# Tuning an antibody against a Leptospira copper chaperone

Look first at an arginine on a helix of our target, a copper chaperone from Leptospira stimsonii. Loops from both chains of our antibody Fv gather around this side chain.

Here is the target: MLEFQVENLSCGSCANVISRAIKTIDPNVQVSVDVASQIVRVESGRSGKELANLIEECGYPVSKSAVV

And the starting design: VH: EVQLVESGGALVQPGRSLRLSCAASGFTFSPQIMHWVRQAPGKGLEWVSGIDSVGGDTGYADSVKGRFTISRDNAKNSLYLQVNSLRAEDTALYYCVKTPYYGSSDYDYEEISTYWGQGTLVTVSS VL: DIVMTQFPLSLPVTPGEPASISCRSSQSPGKKVRFIVVDWYLQKPGQSPQLLIYLNSQRASGVPDRFSGSGSGTDFTLKISRVEAEDVGVYYCMQSPPPTTFGQGTRLEIK

Modelled complex:
């Protein structure tokens, strides 16, 4: 389980943008986006760096990442 | 079976208003992202407007900004488009479109298909 | 806004032969490139559009395996390995995120 603290999550449409992007590289991945806590959680075998870069390409800066 | 049924299209004079409706069934409506897409006779597809699951985030094509208003009523499984100040170039078949919601902030509805209704025709003519 | 350009606009194909349709994205000068996801639709004569490919490359349920999608970044391709008579219609690429835009369409015809 990878966990990313992100910035500027404002609404449910942000969750969909991030989830779509991640699913283009792994359509079976489980993605959860918590707008209240500003956290994205991804159950994936991909690297945290690769996923963080993708989240940032969507327009959401990543301030912190961790394996949990 | 997923169904999207549009209504409210009519023949109207320029400057008039209409309210288009879309009744949805066969899927869980509330989490889905909904859109209006139009197609002028013999022409391609043009996205008109979109709305998130609760109506907090709406979008409009530049050609309709300030004239059209998208809304939804999740209790009635319905999508709406208020179309004001109609012009001849708004003449089109207007489709109700459901796209998948991939987010999981509450429940993750992994319906990965996009569905289109049959359309409702708006004709703007003098 | 992101402009999606399809090529070719008209595609006459002999039954049983392959077909390929391209879709390329561009943005207004001075804007940052956004991450783009493409879906592909077929509009058969007299029908509403139907989803063929989502998430750039994933085949929608019930779509024959002769249809495939590929691409990322700015260039996306839909391929049909062997065209059948039922494949006649107009193919559209659609990009996200909002504001959503469509390519101008590719009319596939049997010659």
């Amino acid at each position: 389980m990878l966990e990313f603290q992100v910035e500027n999550l404002s609404c449910g449409s942000c969750a969909n943008v991030i989830s779509r992007a991640i699913k283009t590289i792994d359509p079976n991945v489980q993605v959860s986006v918590d707008v209240a806590s500003q956290i994205v959680r991804v159950e994936s075998g991909r690297s945290g760096k690769e996923l963080a870069n993708l989240i940032e390409e969507c327009g959401y800066p990543v301030s912190k990442s961790a394996v949990v | 079976e997923v169904q999207l049924v549009e209504s409210g299209g009519a023949l109207v004079q320029p400057g008039r208003s209409l309210r288009l409706s879309c009744a949805a069934s066969g899927f869980t409506f509330s989490p889905q992202i909904m859109h209006w897409v139009r197609q002028a006779p013999g022409k391609g597809l043009e996205w008109v407007s979109g709305i998130d699951s609760v109506g907090g985030d709406t979008g409009y094509a530049d050609s309709v900004k300030g004239r059209f208003t998208i809304s939804r009523d999740n209790a009635k499984n319905s999508l709406y488009l208020q179309v004001n100040s109609l012009r001849a170039e708004d003449t089109a078949l207007y489709y109700c479109v459901k796209t998948p919601y991939y987010g999981s902030s509450d429940y993750d509805y992994e319906e990965i298909s996009t569905y289109w209704g049959q359309g409702t025709l708006v004709t703007v003519s003098s | 806004d992101i402009v999606m350009t399809q090529f070719p606009l008209s595609l006459p194909v002999t039954p049983g032969e392959p077909a390929s349709i391209s879709c390329r994205s561009s943005q207004s000068p001075g804007k940052k490139v956004r991450f783009i996801v493409v879906d592909w639709y077929l509009q058969k004569p007299g029908q509403s559009p139907q989803l063929l490919i989502y998430l750039n490359s994933q085949r929608a349920s019930g779509v024959p395996d002769r249809f495939s999608g590929s691409g990322s970044g700015t260039d996306f391709t839909l391929k049909i390995s062997r065209v059948e008579a039922e494949d006649v219609g107009v193919y559209y690429c659609m990009q996200s995120p909002p504001p959503t835009t469509f390519g101008q369409g590719t009319r596939l015809e049997i010659k």

Binder residues carry H: for the heavy chain or L: for the light, target residues have no prefix, and numbering is sequential along each chain. Our arginine is R20, and it forms a salt bridge with L:D39. Nobody has measured binding here; every structure and outcome is a computed prediction.

## H:D108→F and L:L55→W

Our first trial introduces aromatic rings. H:D108 has no steady partner on the target, while L:L55 rests against R20, K23 and T24.

The pair is predicted to be strongly deleterious, and no reliable binding pose emerges. Tryptophan may be too bulky for the leucine's place, though either swap could be responsible.

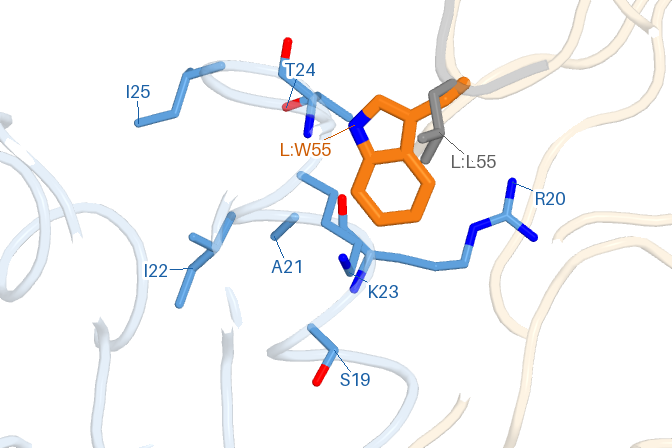
L:L55→W near R20, K23 and T24, overlaid on the earlier pose, with the old side chain gray, the new one orange and target residues blue. In every panel, a dashed line is a polar contact in that particular model; the text follows the consensus of the predictions, so the two can differ.

## H:I33→V and H:S105→D

Back in the starting design, H:I33 leans on N16, and H:S105 makes no lasting contact.

The prediction is neutral, so we keep neither swap. The shorter valine only grazes N16, and the aspartate finds no partner. Close packing at H:33 seems dispensable.

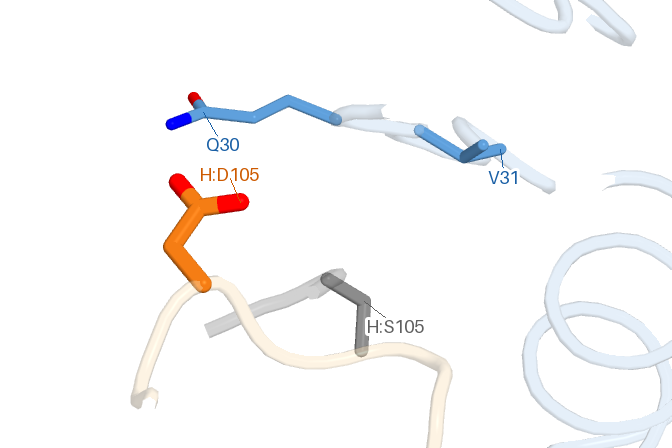
H:S105→D near Q30 and V31, with the old binder overlaid on the new pose.

## H:Y101→L and H:G103→S

H:Y101 also lies against N16, and H:G103 brushes A15, N16 and S19.

Together these swaps are predicted to be neutral, and we leave them behind. Leucine loosens the contact with N16 while serine settles against A15, so a small loss and a small gain may cancel.

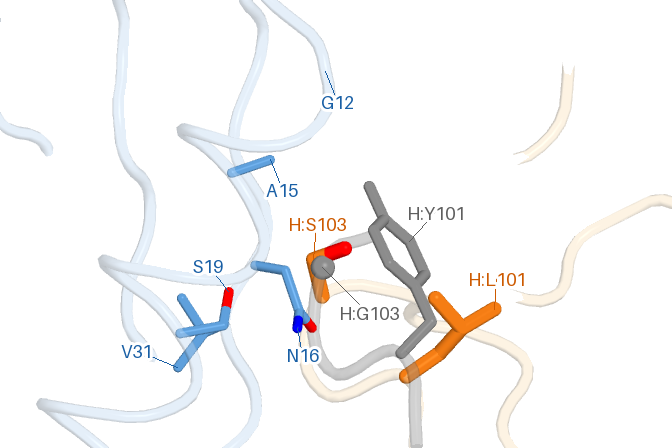
H:Y101→L and H:G103→S beside A15, N16 and S19.

## H:P100→T and L:F35→E

H:P100 just reaches N16. The ring of L:F35 sits against A21, L54 and E57.

Here the predicted effect is strongly deleterious, with no dependable pose to inspect. Glutamate would bring a negative charge to a largely nonpolar patch beside E57, a plausible cause, although losing proline could also unsettle the heavy-chain loop.

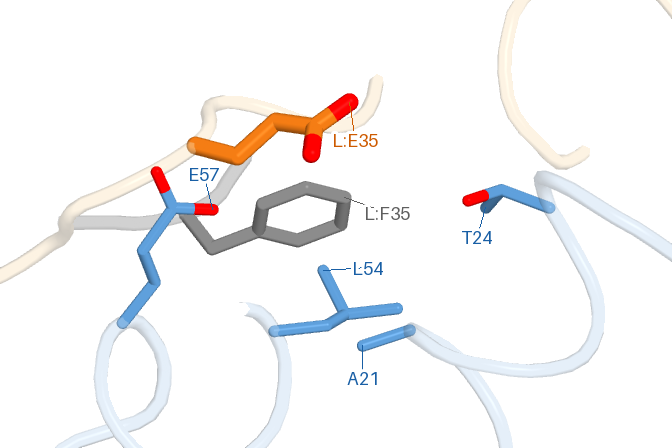
L:F35→E near A21, L54 and E57, overlaid on the earlier pose.

## H:D108→N and L:V37→N

This trial puts asparagine in place of both the unengaged H:D108 and L:V37, which nestles against R20 and T24.

It is predicted to be strongly deleterious, and the antibody's placement becomes uncertain. A polar amide probably replaces valine's compact hydrocarbon poorly. Notice, though, that H:D108 also changes in our first trial, so its charge may matter.

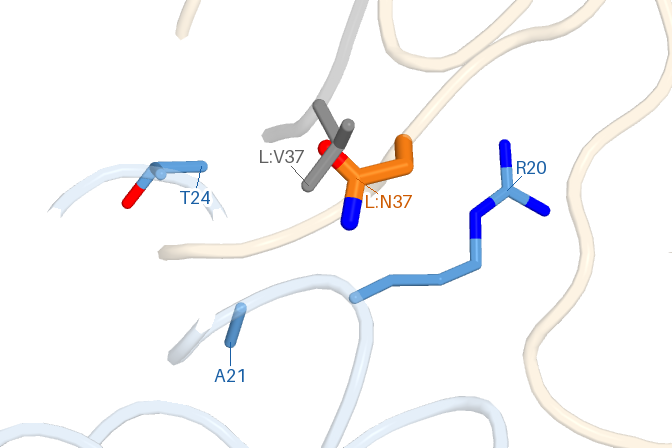
L:V37→N beside R20, A21 and T24.

## H:D57→Y and H:G103→Y

H:D57 touches C11 and hydrogen-bonds to S13, while H:G103 skims the helix around N16.

The tyrosines are predicted to be deleterious. No clear pose results, but we can suspect the lost hydrogen bond, or crowding where a ring replaces glycine.

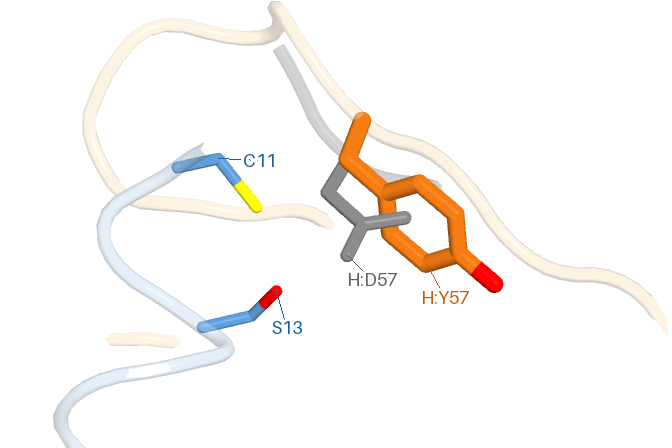
H:D57→Y near C11 and S13, overlaid on the earlier pose.

## H:S104→G

Now take a single swap. H:S104 lightly touches the target strand at V31, S32 and V33.

Removing its side chain is predicted to be neutral. Glycine makes glancing contact with A15 and V31, suggesting that the hydroxyl contributes little.

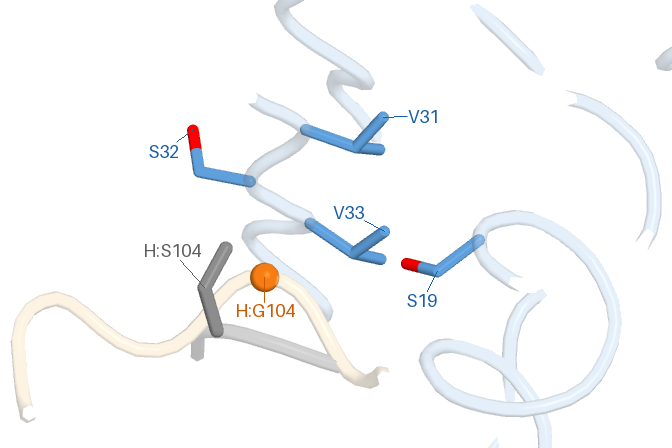
H:S104→G beside V31, S32 and V33.

## H:Y102→S and H:S104→G

That swap beside the strand returns with a companion. H:Y102 lies against S19, R20 and K23, and its backbone hydrogen-bonds to N16 and S19.

The combination comes out neutral in the prediction. H:S102 retains only a faint touch on N16, and H:G104 has no steady contact. But the pose shifts: H:Y101 moves from N16 to R20, H:I33 meets S13, and L:F35 reaches T24. These contacts may compensate for the tyrosine. The starting design remains the best design so far.

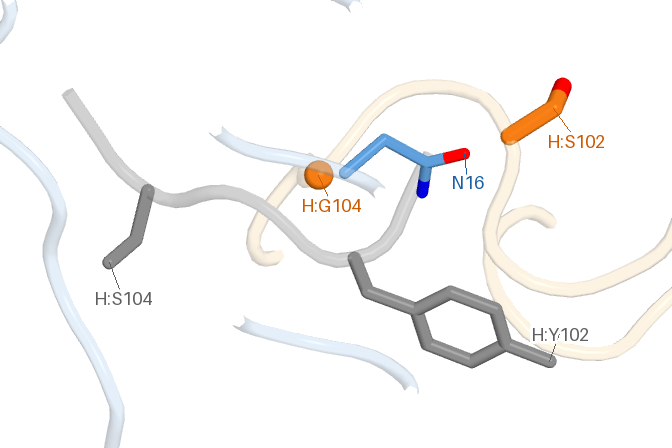
H:Y102→S and H:S104→G with N16, the old binder overlaid on the new pose.

## H:D57→L and L:L55→Q

H:D57, the polar partner of S13, becomes nonpolar. L:L55, against R20, K23 and T24, becomes polar.

We get a strongly deleterious prediction and no trustworthy pose. Either swap could explain it: leucine's side chain cannot hydrogen-bond to S13, and glutamine may be a poorer cover for the hydrocarbon stems of R20 and K23.

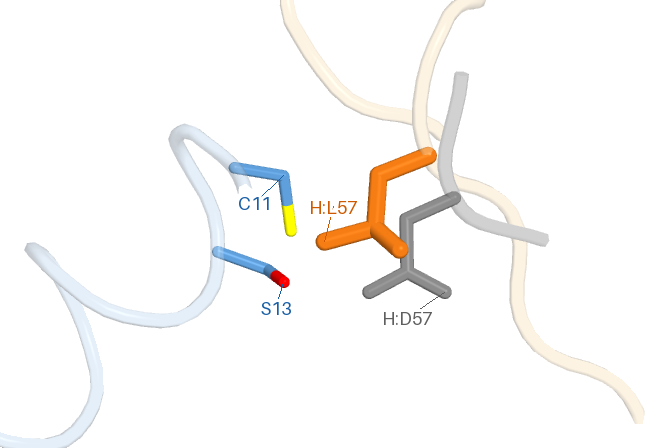
H:D57→L near C11 and S13, overlaid on the earlier pose.

## L:D39→N

L:D39 makes the salt bridge to our arginine. Asparagine has nearly the same shape, without the charge.

This swap alone is predicted to be strongly deleterious, leaving no convincing pose. Because so little else changes, we can infer that pairing R20 with a negative charge anchors the interface.

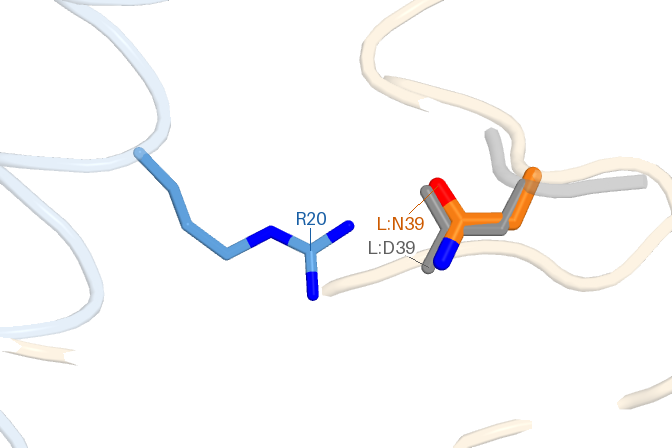
L:D39→N beside R20, overlaid on the earlier pose.

## H:T99→Q and H:S105→P

Both H:T99 and H:S105 belong to the long third heavy-chain loop, and neither touches the target steadily.

The pair is predicted to be beneficial, and both swaps enter the best design so far. Glutamine grazes N16 and R20, and proline rests on S32. H:Y102 loses its packing against S19, but new hydrogen bonds join the backbone of H:P100 to N16, and the backbones of H:G103 and L:F35 to those of V33 and E57, respectively. Proline may stiffen the loop in a useful shape, though we cannot separate its effect from glutamine's.

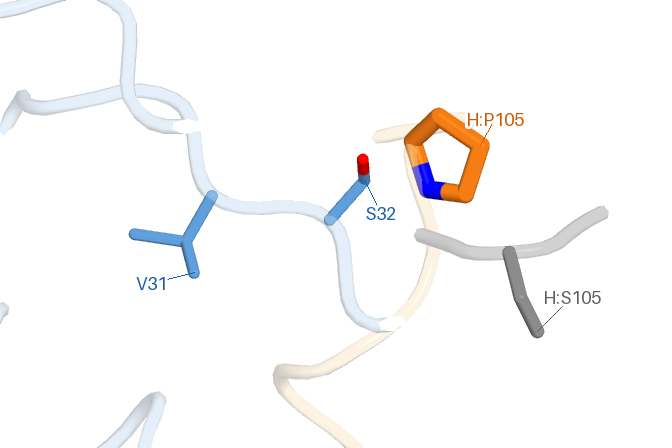
H:S105→P near V31 and S32, with the old binder overlaid on the new pose.

## H:Y107→S and L:R34→L

In this updated design, H:Y107 leans on Q30 and hydrogen-bonds to the backbone of V31. L:R34 hydrogen-bonds to the backbone of C58.

Replacing them is predicted to be deleterious, so both stay. Serine loses hold of the target, leucine merely brushes E57, and the bond between H:G103 and V33 disappears. The lost hydrogen bonds probably contribute.

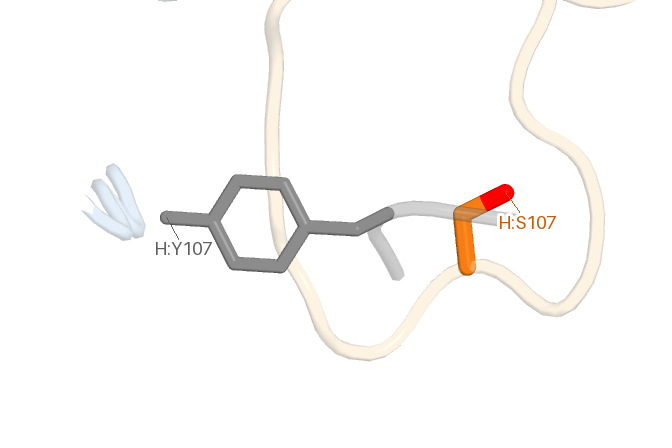
H:Y107→S, with the old binder overlaid on the new pose and no target residue near enough to draw.

## H:P100→I and L:N56→K

H:P100 now bonds to N16 through its backbone, and L:N56 sits at the fringe of T24.

The predicted outcome is strongly deleterious, with the pose unresolved. Proline's ring may be needed to shape the loop, or the added lysine may be unwelcome near a helix that already carries R20 and K23.

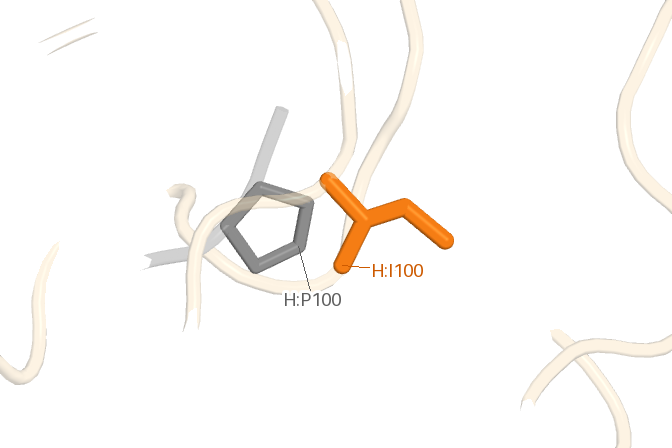
H:P100→I, with no target residue near enough to draw.

## H:Y102→M and L:P98→R

H:Y102 still covers R20 and K23, with backbone bonds to N16 and S19. L:P98 touches V17.

These swaps are predicted to be beneficial, and we carry both forward. Methionine preserves the tyrosine's contacts, arginine just reaches S13, and H:Y101 gains G12. A flexible nonpolar chain may fit the stems of R20 and K23 well, but the contacts do not tell us which swap helps.

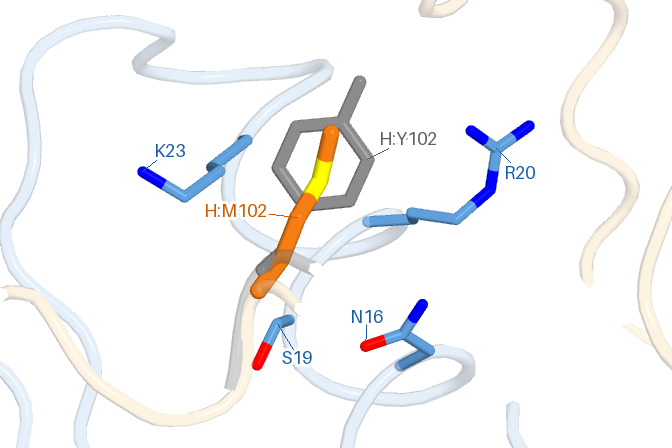
H:Y102→M beside N16, S19, R20 and K23.

## L:P97→N

The neighboring proline, L:P97, also rests on V17.

Asparagine is predicted to be beneficial and joins the best design so far. It keeps V17 and adds a hydrogen bond to the backbone of C58, which proline cannot donate. Elsewhere, L:V33 meets C58, L:R34 bonds to E57 backbone to backbone, and H:Y101 settles on N16. The new amide likely helps seat the light chain against the end of the helix bearing C58.

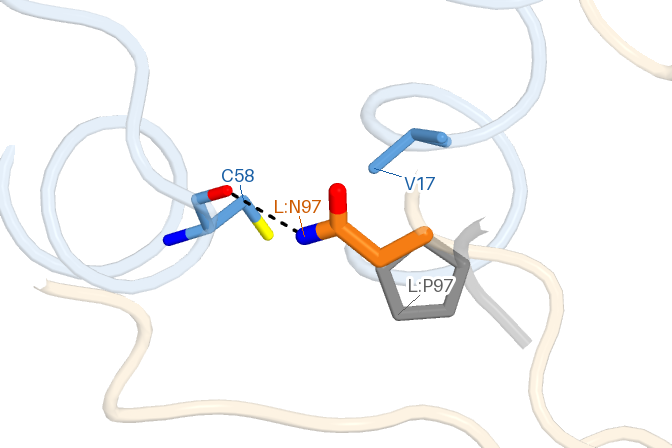
L:P97→N beside V17 and C58.

## H:D57→Y and L:Q58→R

At this point H:D57 lies against C11, and L:Q58 against P27.

For this pair, the prediction is strongly deleterious. Both contacts survive, and the new arginine even hydrogen-bonds to the backbone of K23. However, L:F35 loses T24, L:L55 loses K23, and L:R98 trades S13 for a bond to S10. Looser packing, or a more positive binder facing R20 and K23, may be the cost, though the contacts do not fully explain its size.

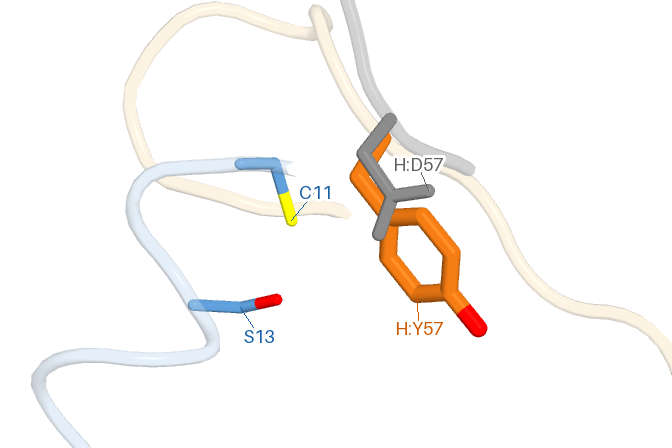
H:D57→Y beside C11 and S13.

## What this target wants

The overall best design carries H:T99→Q, H:Y102→M, H:S105→P, L:P97→N and L:P98→R. It is predicted to be far better than the start, with a confidently modelled interface.

Here is its sequence: VH: EVQLVESGGALVQPGRSLRLSCAASGFTFSPQIMHWVRQAPGKGLEWVSGIDSVGGDTGYADSVKGRFTISRDNAKNSLYLQVNSLRAEDTALYYCVKQPYMGSPDYDYEEISTYWGQGTLVTVSS VL: DIVMTQFPLSLPVTPGEPASISCRSSQSPGKKVRFIVVDWYLQKPGQSPQLLIYLNSQRASGVPDRFSGSGSGTDFTLKISRVEAEDVGVYYCMQSNRPTTFGQGTRLEIK

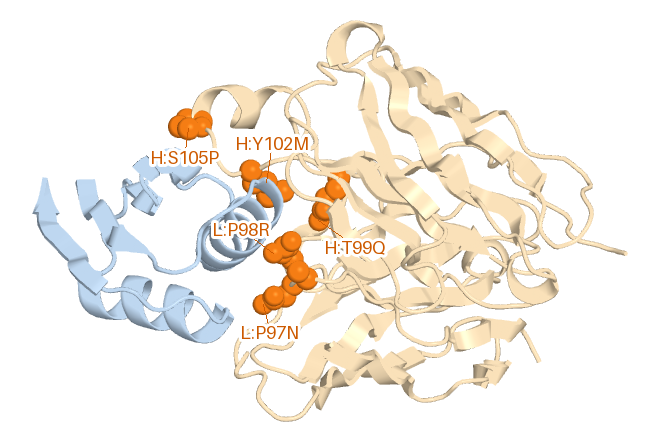
The whole final complex, with the target pale blue, the binder pale orange and side chains that differ from the start as orange spheres.

So, back to our arginine. The predictions favor a negative charge at L:39 to meet R20, surrounded by nonpolar side chains: valine at L:37, leucine at L:55 and methionine at H:102. They also favor keeping phenylalanine at L:35, against A21 and L54. Of these, only the aspartate is tested alone.

Farther out, they favor hydrogen bonds to the target's backbone, from asparagine at L:97 to C58 and from H:G103 to V33, the latter in a loop with prolines at H:100 and H:105. H:33, H:101 and H:104 appear to tolerate smaller side chains.

Above all, the predictions argue against neutralizing L:D39. More tentatively, since the evidence comes from paired swaps, they discourage replacing H:D57 or H:P100, trimming H:Y107 or L:R34, enlarging L:L55, and putting polar side chains into the light chain's nonpolar patch.